# Mutating a nanobody against a SUKH-4 immunity protein

We start with a nanobody of 115 residues, modelled against a SUKH-4 immunity protein from Micromonosporaceae. It sits on the target mainly through CDR1 and CDR3, with help from the framework. Every structure and binding effect I describe is computed, not measured.

Target sequence: MWTLHRRDDGQTIADLVVTGGNFPWLDARVQPRDGLAEFRPLFAEQLRLLDGGSDAESWDRAYGAVRNAVTLRYPEGDEAPEFILHISGDAAWWRWNDEPTDQEDD

Starting nanobody: QVQLVESGGGLVQAGGSLRLSCAASGFTFSLHEMYWYRQAPGKEREWVAAISPGTGKTEYADSVKGRFTISRDNAKNTVYLQMNSLKPEDTAVYYCYVKLAGNYWGQGTQVTVSA

Computed backbone of the complex, before any changes:
């Protein structure tokens, strides 16, 4: 079972029950724990910027805000070093890398 | 509403080339990674290629690497697959795919490679 954690203290804030996926994405049902509600505005803002056709800089900041607030862990318990995660209601979907990705513009 | 419409499939002899197109609408195309998948008769659908937004970084399945090129035109909301050195094993229905809150697929375009 994948889990979502608050970065500051490692508290588990959600269990992510995988329901399916298509490479490289996984789909899950969110089982919230104490602490998830604090981060729902960040996930909502991220999706609003995607849907609203925002510029890439605004998206990068919202993506960074999520990455700075939470960590995503593999079923075996290790942290995914890089991920894109969306949460809306009781649904989550994400992709990840086992190694930090070289994403610079060069 | 999200729409993906593939075109460009057809019959081609082995060693030939085809260029597929996928016209996208109903979402912010320039912010989303786009994918090509294919499904051969009697087989499961398999991933073929991916192209990231922004930098346009590409990834390919081993079976097509060096022969296929994915590209995108954000001004036209279109993703392409240039298929060169086609083999009979490339015969499949090719699908455009995007991951949003849901999974969205085009109707597919048939590619048939004759020996």
């Amino acid at each position: 079972m994948w889990t979502l954690h608050r970065r500051d203290d490692g508290q588990t804030i959600a269990d992510l029950v995988v329901t399916g996926g298509n490479f490289p994405w996984l789909d899950a049902r969110v089982q919230p724990r104490d602490g998830l509600a604090e981060f729902r505005p960040l996930f909502a803002e991220q999706l609003r910027l995607l849907d609203g056709g925002s510029d890439a800089e605004s998206w990068d900041r919202a993506y960074g805000a999520v990455r700075n607030a939470v960590t995503l862990r593999y079923p075996e318990g290790d942290e995914a070093p890089e991920f894109i995660l969306h949460i809306s209601g009781d649904a989550a979907w994400w992709r990840w890398n086992d190694e930090p990705t070289d994403q610079e513009d060069d | 509403q999200v729409q993906l419409v593939e075109s460009g499939g057809g019959l081609v002899q082995a060693g030939g080339s085809l260029r597929l197109s996928c016209a996208a609408s109903g979402f912010t195309f320039s912010l989303h990674e786009m994918y090509w998948y294919r499904q051969a008769p009697g087989k499961e659908r398999e991933w073929v290629a991916a192209i990231s937004p922004g930098t346009g970084k590409t990834e390919y399945a081993d079976s097509v690497k060096g022969r296929f090129t994915i590209s995108r035109d954000n001004a036209k909301n279109t993703v392409y697959l240039q298929m060169n050195s086609l083999k009979p094993e490339d015969t499949a229905v090719y699908y455009c795919y995007v991951k949003l809150a849901g999974n969205y697929w085009g109707q597919g375009t048939q590619v048939t490679v004759s020996a």

I number each chain sequentially, without an antibody scheme. The binder's Tyr35 and Lys99 lie against the target's Trp25, and salt bridges join binder Glu33 to target Arg95 and binder Lys99 to target Asp27. The binder's Tyr97, Asn103 and Trp105 gather around target Asn22, while its Thr28 and Leu31 reach Leu50 in a target helix.

Each mutant is compared with the parent sequence, meaning the best design so far.

## E33P/K99Y

The E33P/K99Y form of the binder is predicted to grip the target far less tightly. The mutations remove the charges that pair with the target's Arg95 and Asp27, and the mutant has no reliable placement on the target. This result alone cannot divide the blame.

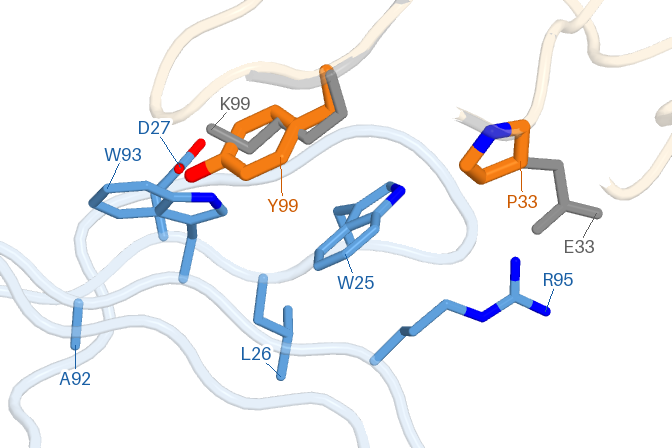
E33P/K99Y laid onto the parent's pose near target Trp25, Asp27, Trp93 and Arg95, with old side chains gray, new ones orange and target residues blue. These views use one predicted model apiece and draw its polar contacts as dashes; the text follows the consensus of the predictions, so the two can differ.

## E33P

The sequence containing E33P alone is expected to bind far more loosely, so this mutation is damaging by itself. Proline cannot replace the salt bridge to target Arg95, and it may also distort CDR1. With no dependable model of the complex, I can't separate those explanations.

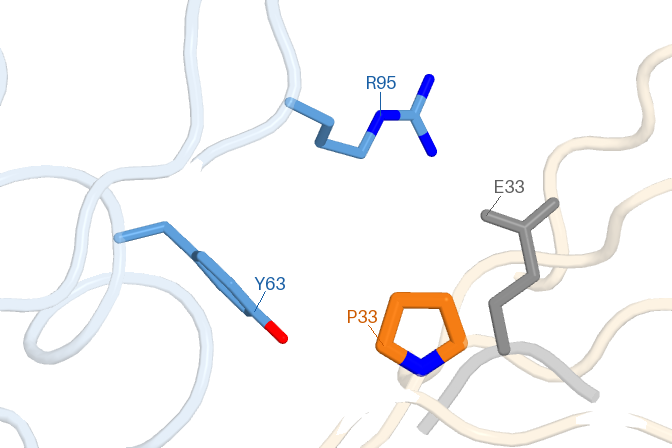
E33P beside the target's Tyr63 and Arg95.

## N103F

If I had to sum up the prediction for N103F in a word, it'd be worse, and by a lot. The binder's Asn103 hydrogen-bonds to target Asn22 and Asp27. A phenyl ring is bulkier and has no polar group to offer them, which may be why no convincing complex emerges.

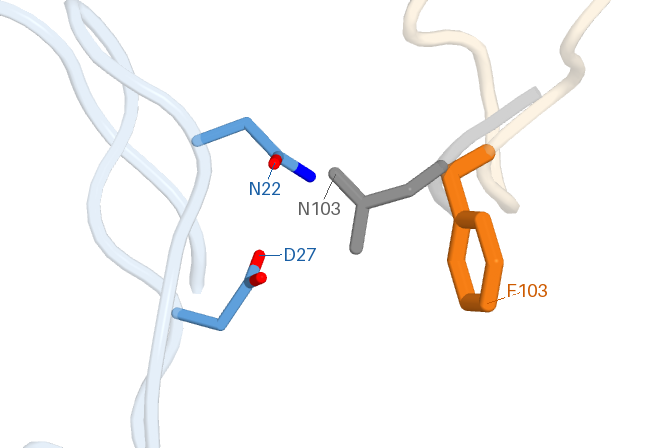
N103F beside the target's Asn22 and Asp27.

## L100R

The L100R form is predicted to grip more tightly. Leu100, in the binder's CDR3, hydrogen-bonds to target Trp93 through its backbone. Arginine keeps that bond and adds a salt bridge to target Asp51, apparently putting an idle side chain to work. This mutant becomes the parent sequence.

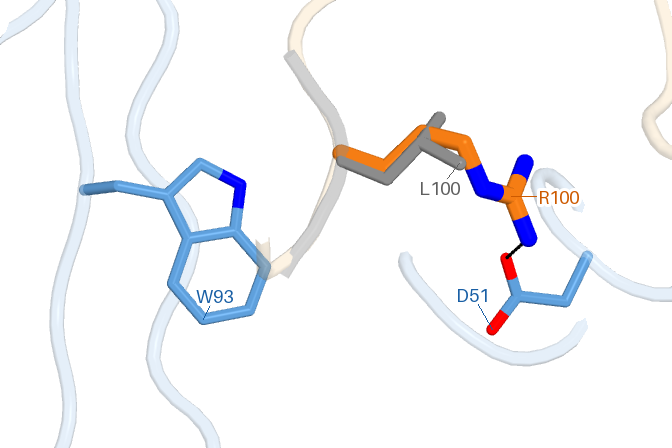
L100R with the target's Asp51 and Trp93.

## L31R/Y35K

The sequence containing L31R/Y35K is computed to bind far more loosely. In the parent, Leu31 rests against target Leu50 and Trp59, while Tyr35 covers target Pro24 and Trp25. Both mutations bring positive charge to largely nonpolar surfaces, so either could be responsible, and the mutant's placement is uncertain.

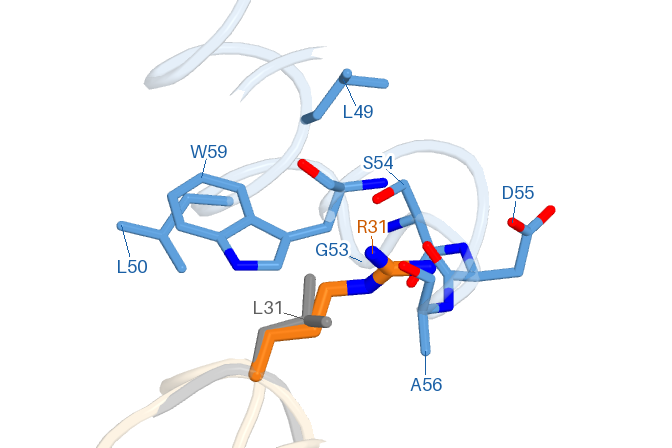
L31R laid onto the parent's pose near the target's Leu50 and Trp59.

## T28V/Y97D

My summary of the prediction for T28V/Y97D is much worse. Valine lacks the hydroxyl of binder Thr28, a residue that hydrogen-bonds to the target backbone at Leu50 and Gly53. Aspartate replaces the ring that leans on target Asn22. There is no trustworthy pose to show which loss matters more.

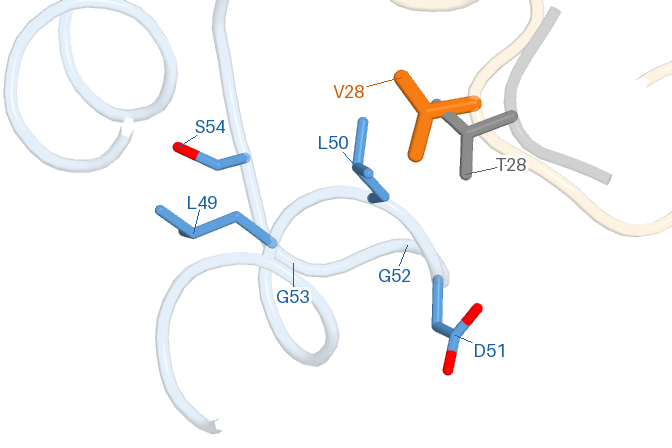
T28V beside the target's Leu50 and Gly53.

## T28P/G54I

The T28P/G54I form is modelled as holding the target more tightly. The binder's Pro28 gives up threonine's hydrogen bonds and nestles against target Asp51 and Gly53. In CDR2, where Gly54 had no lasting contact, isoleucine reaches target Ala56 and Trp59. Binder Leu31 also gains contact with target Gly53. Better packing is a plausible explanation, though neither mutation is tested alone. Both join L100R in the parent sequence.

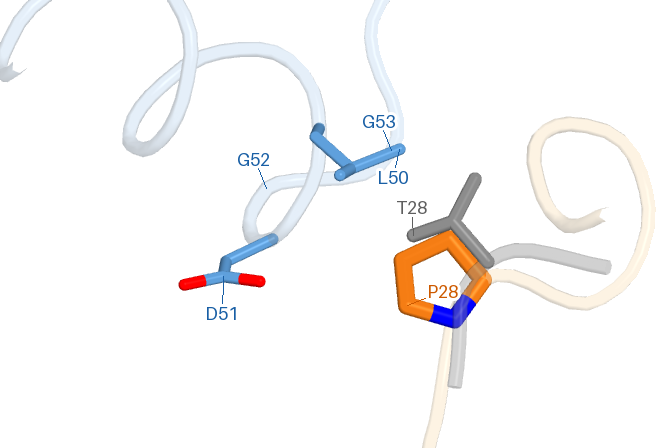
T28P beside the target's Asp51 and Gly53.

## R100Q

The sequence containing R100Q is predicted to bind more loosely. Glutamine preserves the backbone hydrogen bond to target Trp93 but loses the salt bridge to target Asp51. Being long and polar seems not to be enough here, and arginine stays.

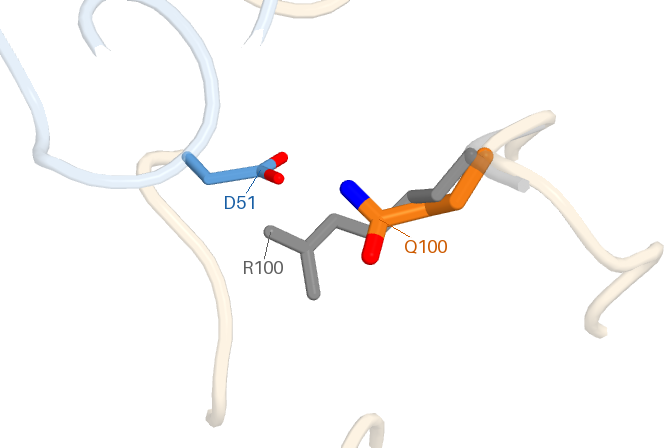
R100Q beside the target's Asp51.

## A101L

In a word, the prediction for A101L is worse, and the drop is large. The binder's Ala101 touches target Trp93, and so does the leucine that replaces it. You might expect a larger hydrophobic group to suit a tryptophan, and the contacts don't explain why it fares so poorly.

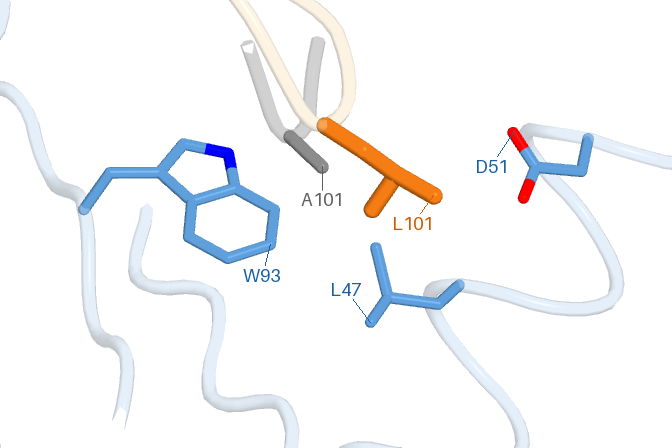
A101L with the target's Leu47, Asp51 and Trp93.

## A101E/N103D

The A101E/N103D form is expected to grip more tightly. The binder's Glu101 still lies against target Trp93, and its Asp103 keeps the hydrogen bond to target Asn22. Asp103 also brings a negative charge close to target Asp27, which would normally be unfavorable. The contacts therefore don't account for the gain, and I can't credit either mutation alone. Both enter the parent sequence.

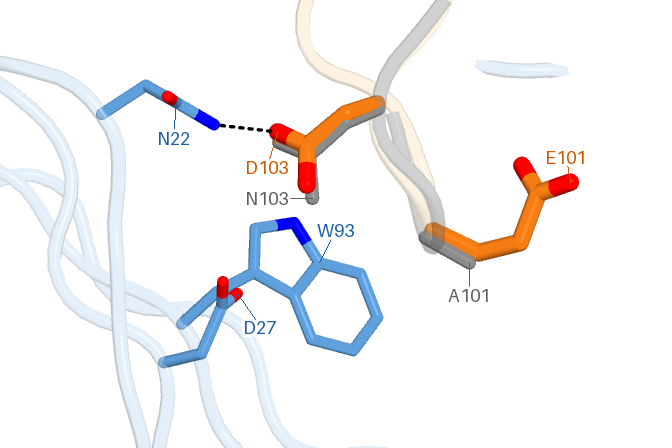
A101E/N103D with the target's Asn22, Asp27 and Trp93.

## Y97L

The sequence containing Y97L is predicted to bind much more loosely. Tyr97, in the binder's CDR3, presses against target Asn22, whereas leucine finds no consistent partner. The likely lesson is that tyrosine's reach and flat ring supply something that hydrophobicity alone does not.

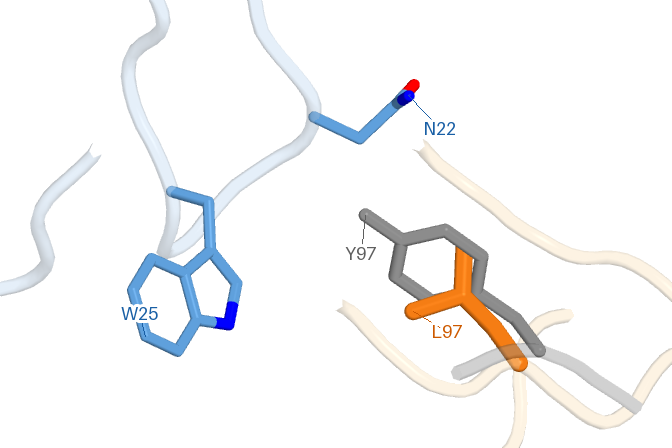
Y97L near the target's Asn22 and Trp25.

## Y35D/K99Y

If I had to sum up Y35D/K99Y, I'd say far worse in predicted binding. Aspartate removes the ring that covers target Pro24 and Trp25, along with the hydroxyl available to target Trp25 and Arg95. Tyrosine at binder position 99 cannot form lysine's salt bridge to target Asp27. Either loss could explain why the mutant cannot be placed with confidence.

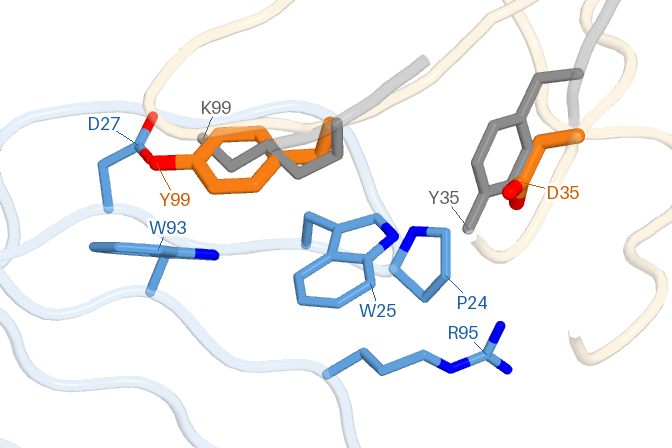
Y35D/K99Y with the target's Pro24, Trp25, Asp27, Trp93 and Arg95.

## R100T

The R100T form is computed to grip less tightly. As with glutamine, the backbone bond to target Trp93 survives and the salt bridge to target Asp51 goes. The binder's Glu101 now also sits near that aspartate, like charge facing like. Leucine, glutamine and threonine all trail arginine, which points to the value of its positive charge.

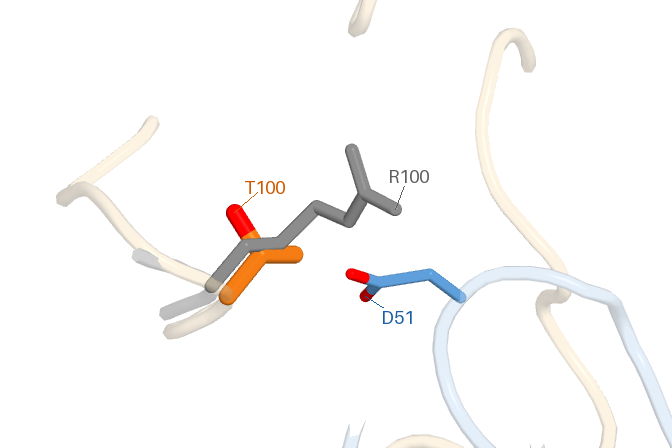
R100T beside the target's Asp51.

## Y97R/D103Y

The sequence containing Y97R/D103Y is expected to bind far more loosely. Yet binder Arg97 hydrogen-bonds to target Asn22 and the backbone of Phe23, and binder Tyr103 spreads over target Gly21, Asn22, Trp25 and Asp27, with hydrogen bonds of its own. Elsewhere, binder Tyr37 gains a bond to target Asn22, but binder Tyr35 loses its packing against target Trp25. Perhaps that loss outweighs the additions, a reminder that new contacts need not improve a design.

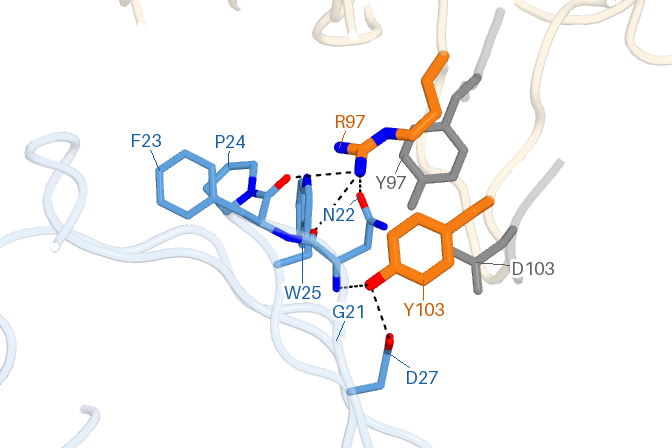
Y97R/D103Y with the target's Gly21 through Trp25 and Asp27.

## E33G/Y35Q

The short verdict on E33G/Y35Q is a much worse prediction. Glycine removes the carboxylate that pairs with target Arg95, and glutamine has no aromatic face to lay on target Pro24 and Trp25. No reliable pose emerges, possibly because the parent uses both residues to hold that same arginine.

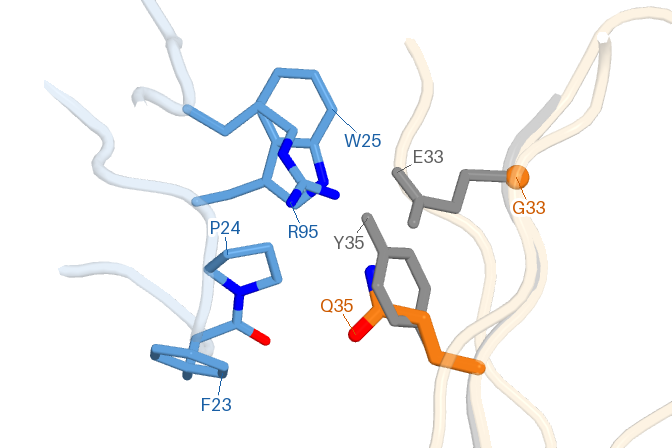
E33G/Y35Q laid onto the parent's pose near the target's Pro24, Trp25 and Arg95.

## P28I/Y35F

The P28I/Y35F form is predicted to grip less tightly. Binder Ile28 touches target Asp51 but no longer Gly53. Binder Phe35 still covers target Pro24 and Trp25 but, lacking a hydroxyl, loses the hydrogen bonds to Trp25 and Arg95.

Other contacts shift too. The binder's Leu31 leaves target Gly53 and Ser54, its Tyr37 replaces Tyr97 against target Asn22, and its Glu33 gains packing against target Arg95. Keeping the ring may be why this mutant suffers less than others altered at position 35, but each carries a second mutation.

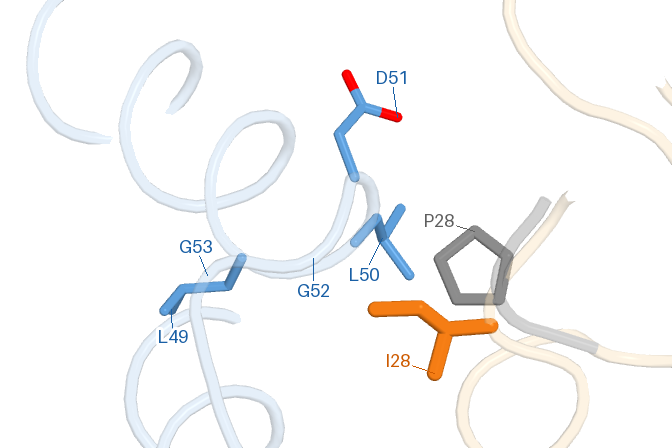
P28I beside the target's Asp51 and Gly53.

## D103F

The sequence containing D103F is modelled as binding far more loosely. Phenylalanine lies against target Gly21, Asn22 and Trp25, but the hydrogen bond to Asn22 disappears, as does binder Tyr97's contact with that residue. Removing the like charge near target Asp27 apparently doesn't compensate. This echoes N103F, and the parent sequence stands.

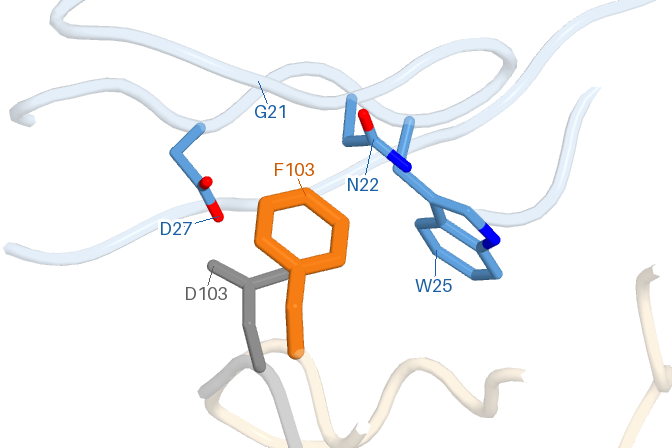
D103F with the target's Gly21, Asn22, Trp25 and Asp27.

## What this target wants from a binder

The best design carries T28P/G54I/L100R/A101E/N103D. It is predicted to bind far better than the starting nanobody, and its interface is modelled with confidence.

Final sequence: QVQLVESGGGLVQAGGSLRLSCAASGFPFSLHEMYWYRQAPGKEREWVAAISPITGKTEYADSVKGRFTISRDNAKNTVYLQMNSLKPEDTAVYYCYVKREGDYWGQGTQVTVSA

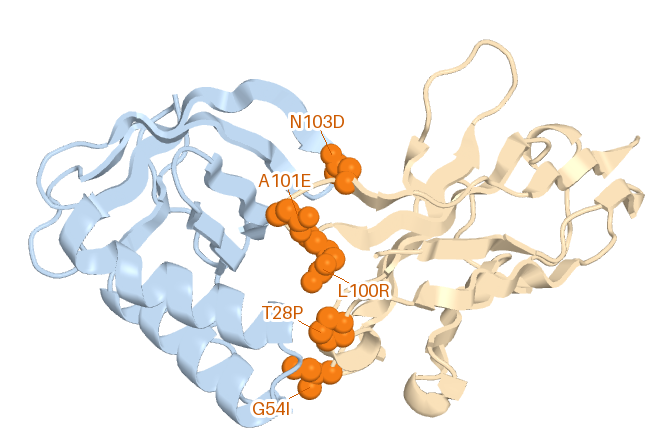
The whole final complex, with the target pale blue, the binder pale orange and side chains that differ from the start as orange spheres.

The predictions favor preserving the original core. That means glutamate at binder position 33 for target Arg95, which binder Glu59 also engages in the final model. It means tyrosine at 35, offering a ring to target Pro24 and Trp25 and a hydroxyl to Trp25 and Arg95. Lysine at 99 lies along target Trp25 and Trp93 and pairs with Asp27, although the evidence for positions 35 and 99 comes only from double mutants.

Around target Asn22, the predictions favor tyrosine at binder position 97 and a small hydrogen-bonding residue, aspartate or asparagine, at 103. Against target Trp93, position 101 accommodates alanine, or glutamate when introduced with Asp103. On the target's helical side, they favor arginine at binder position 100 for target Asp51 and, as a pair, proline at 28 and isoleucine at 54 for packing near target Gly53 and Ala56.

They argue against proline at 33, leucine at 97 or 101, an aromatic ring at 103, and giving up the charge at 100. Above all, they favor adding contacts around the core while leaving its salt bridges and tyrosine packing in place.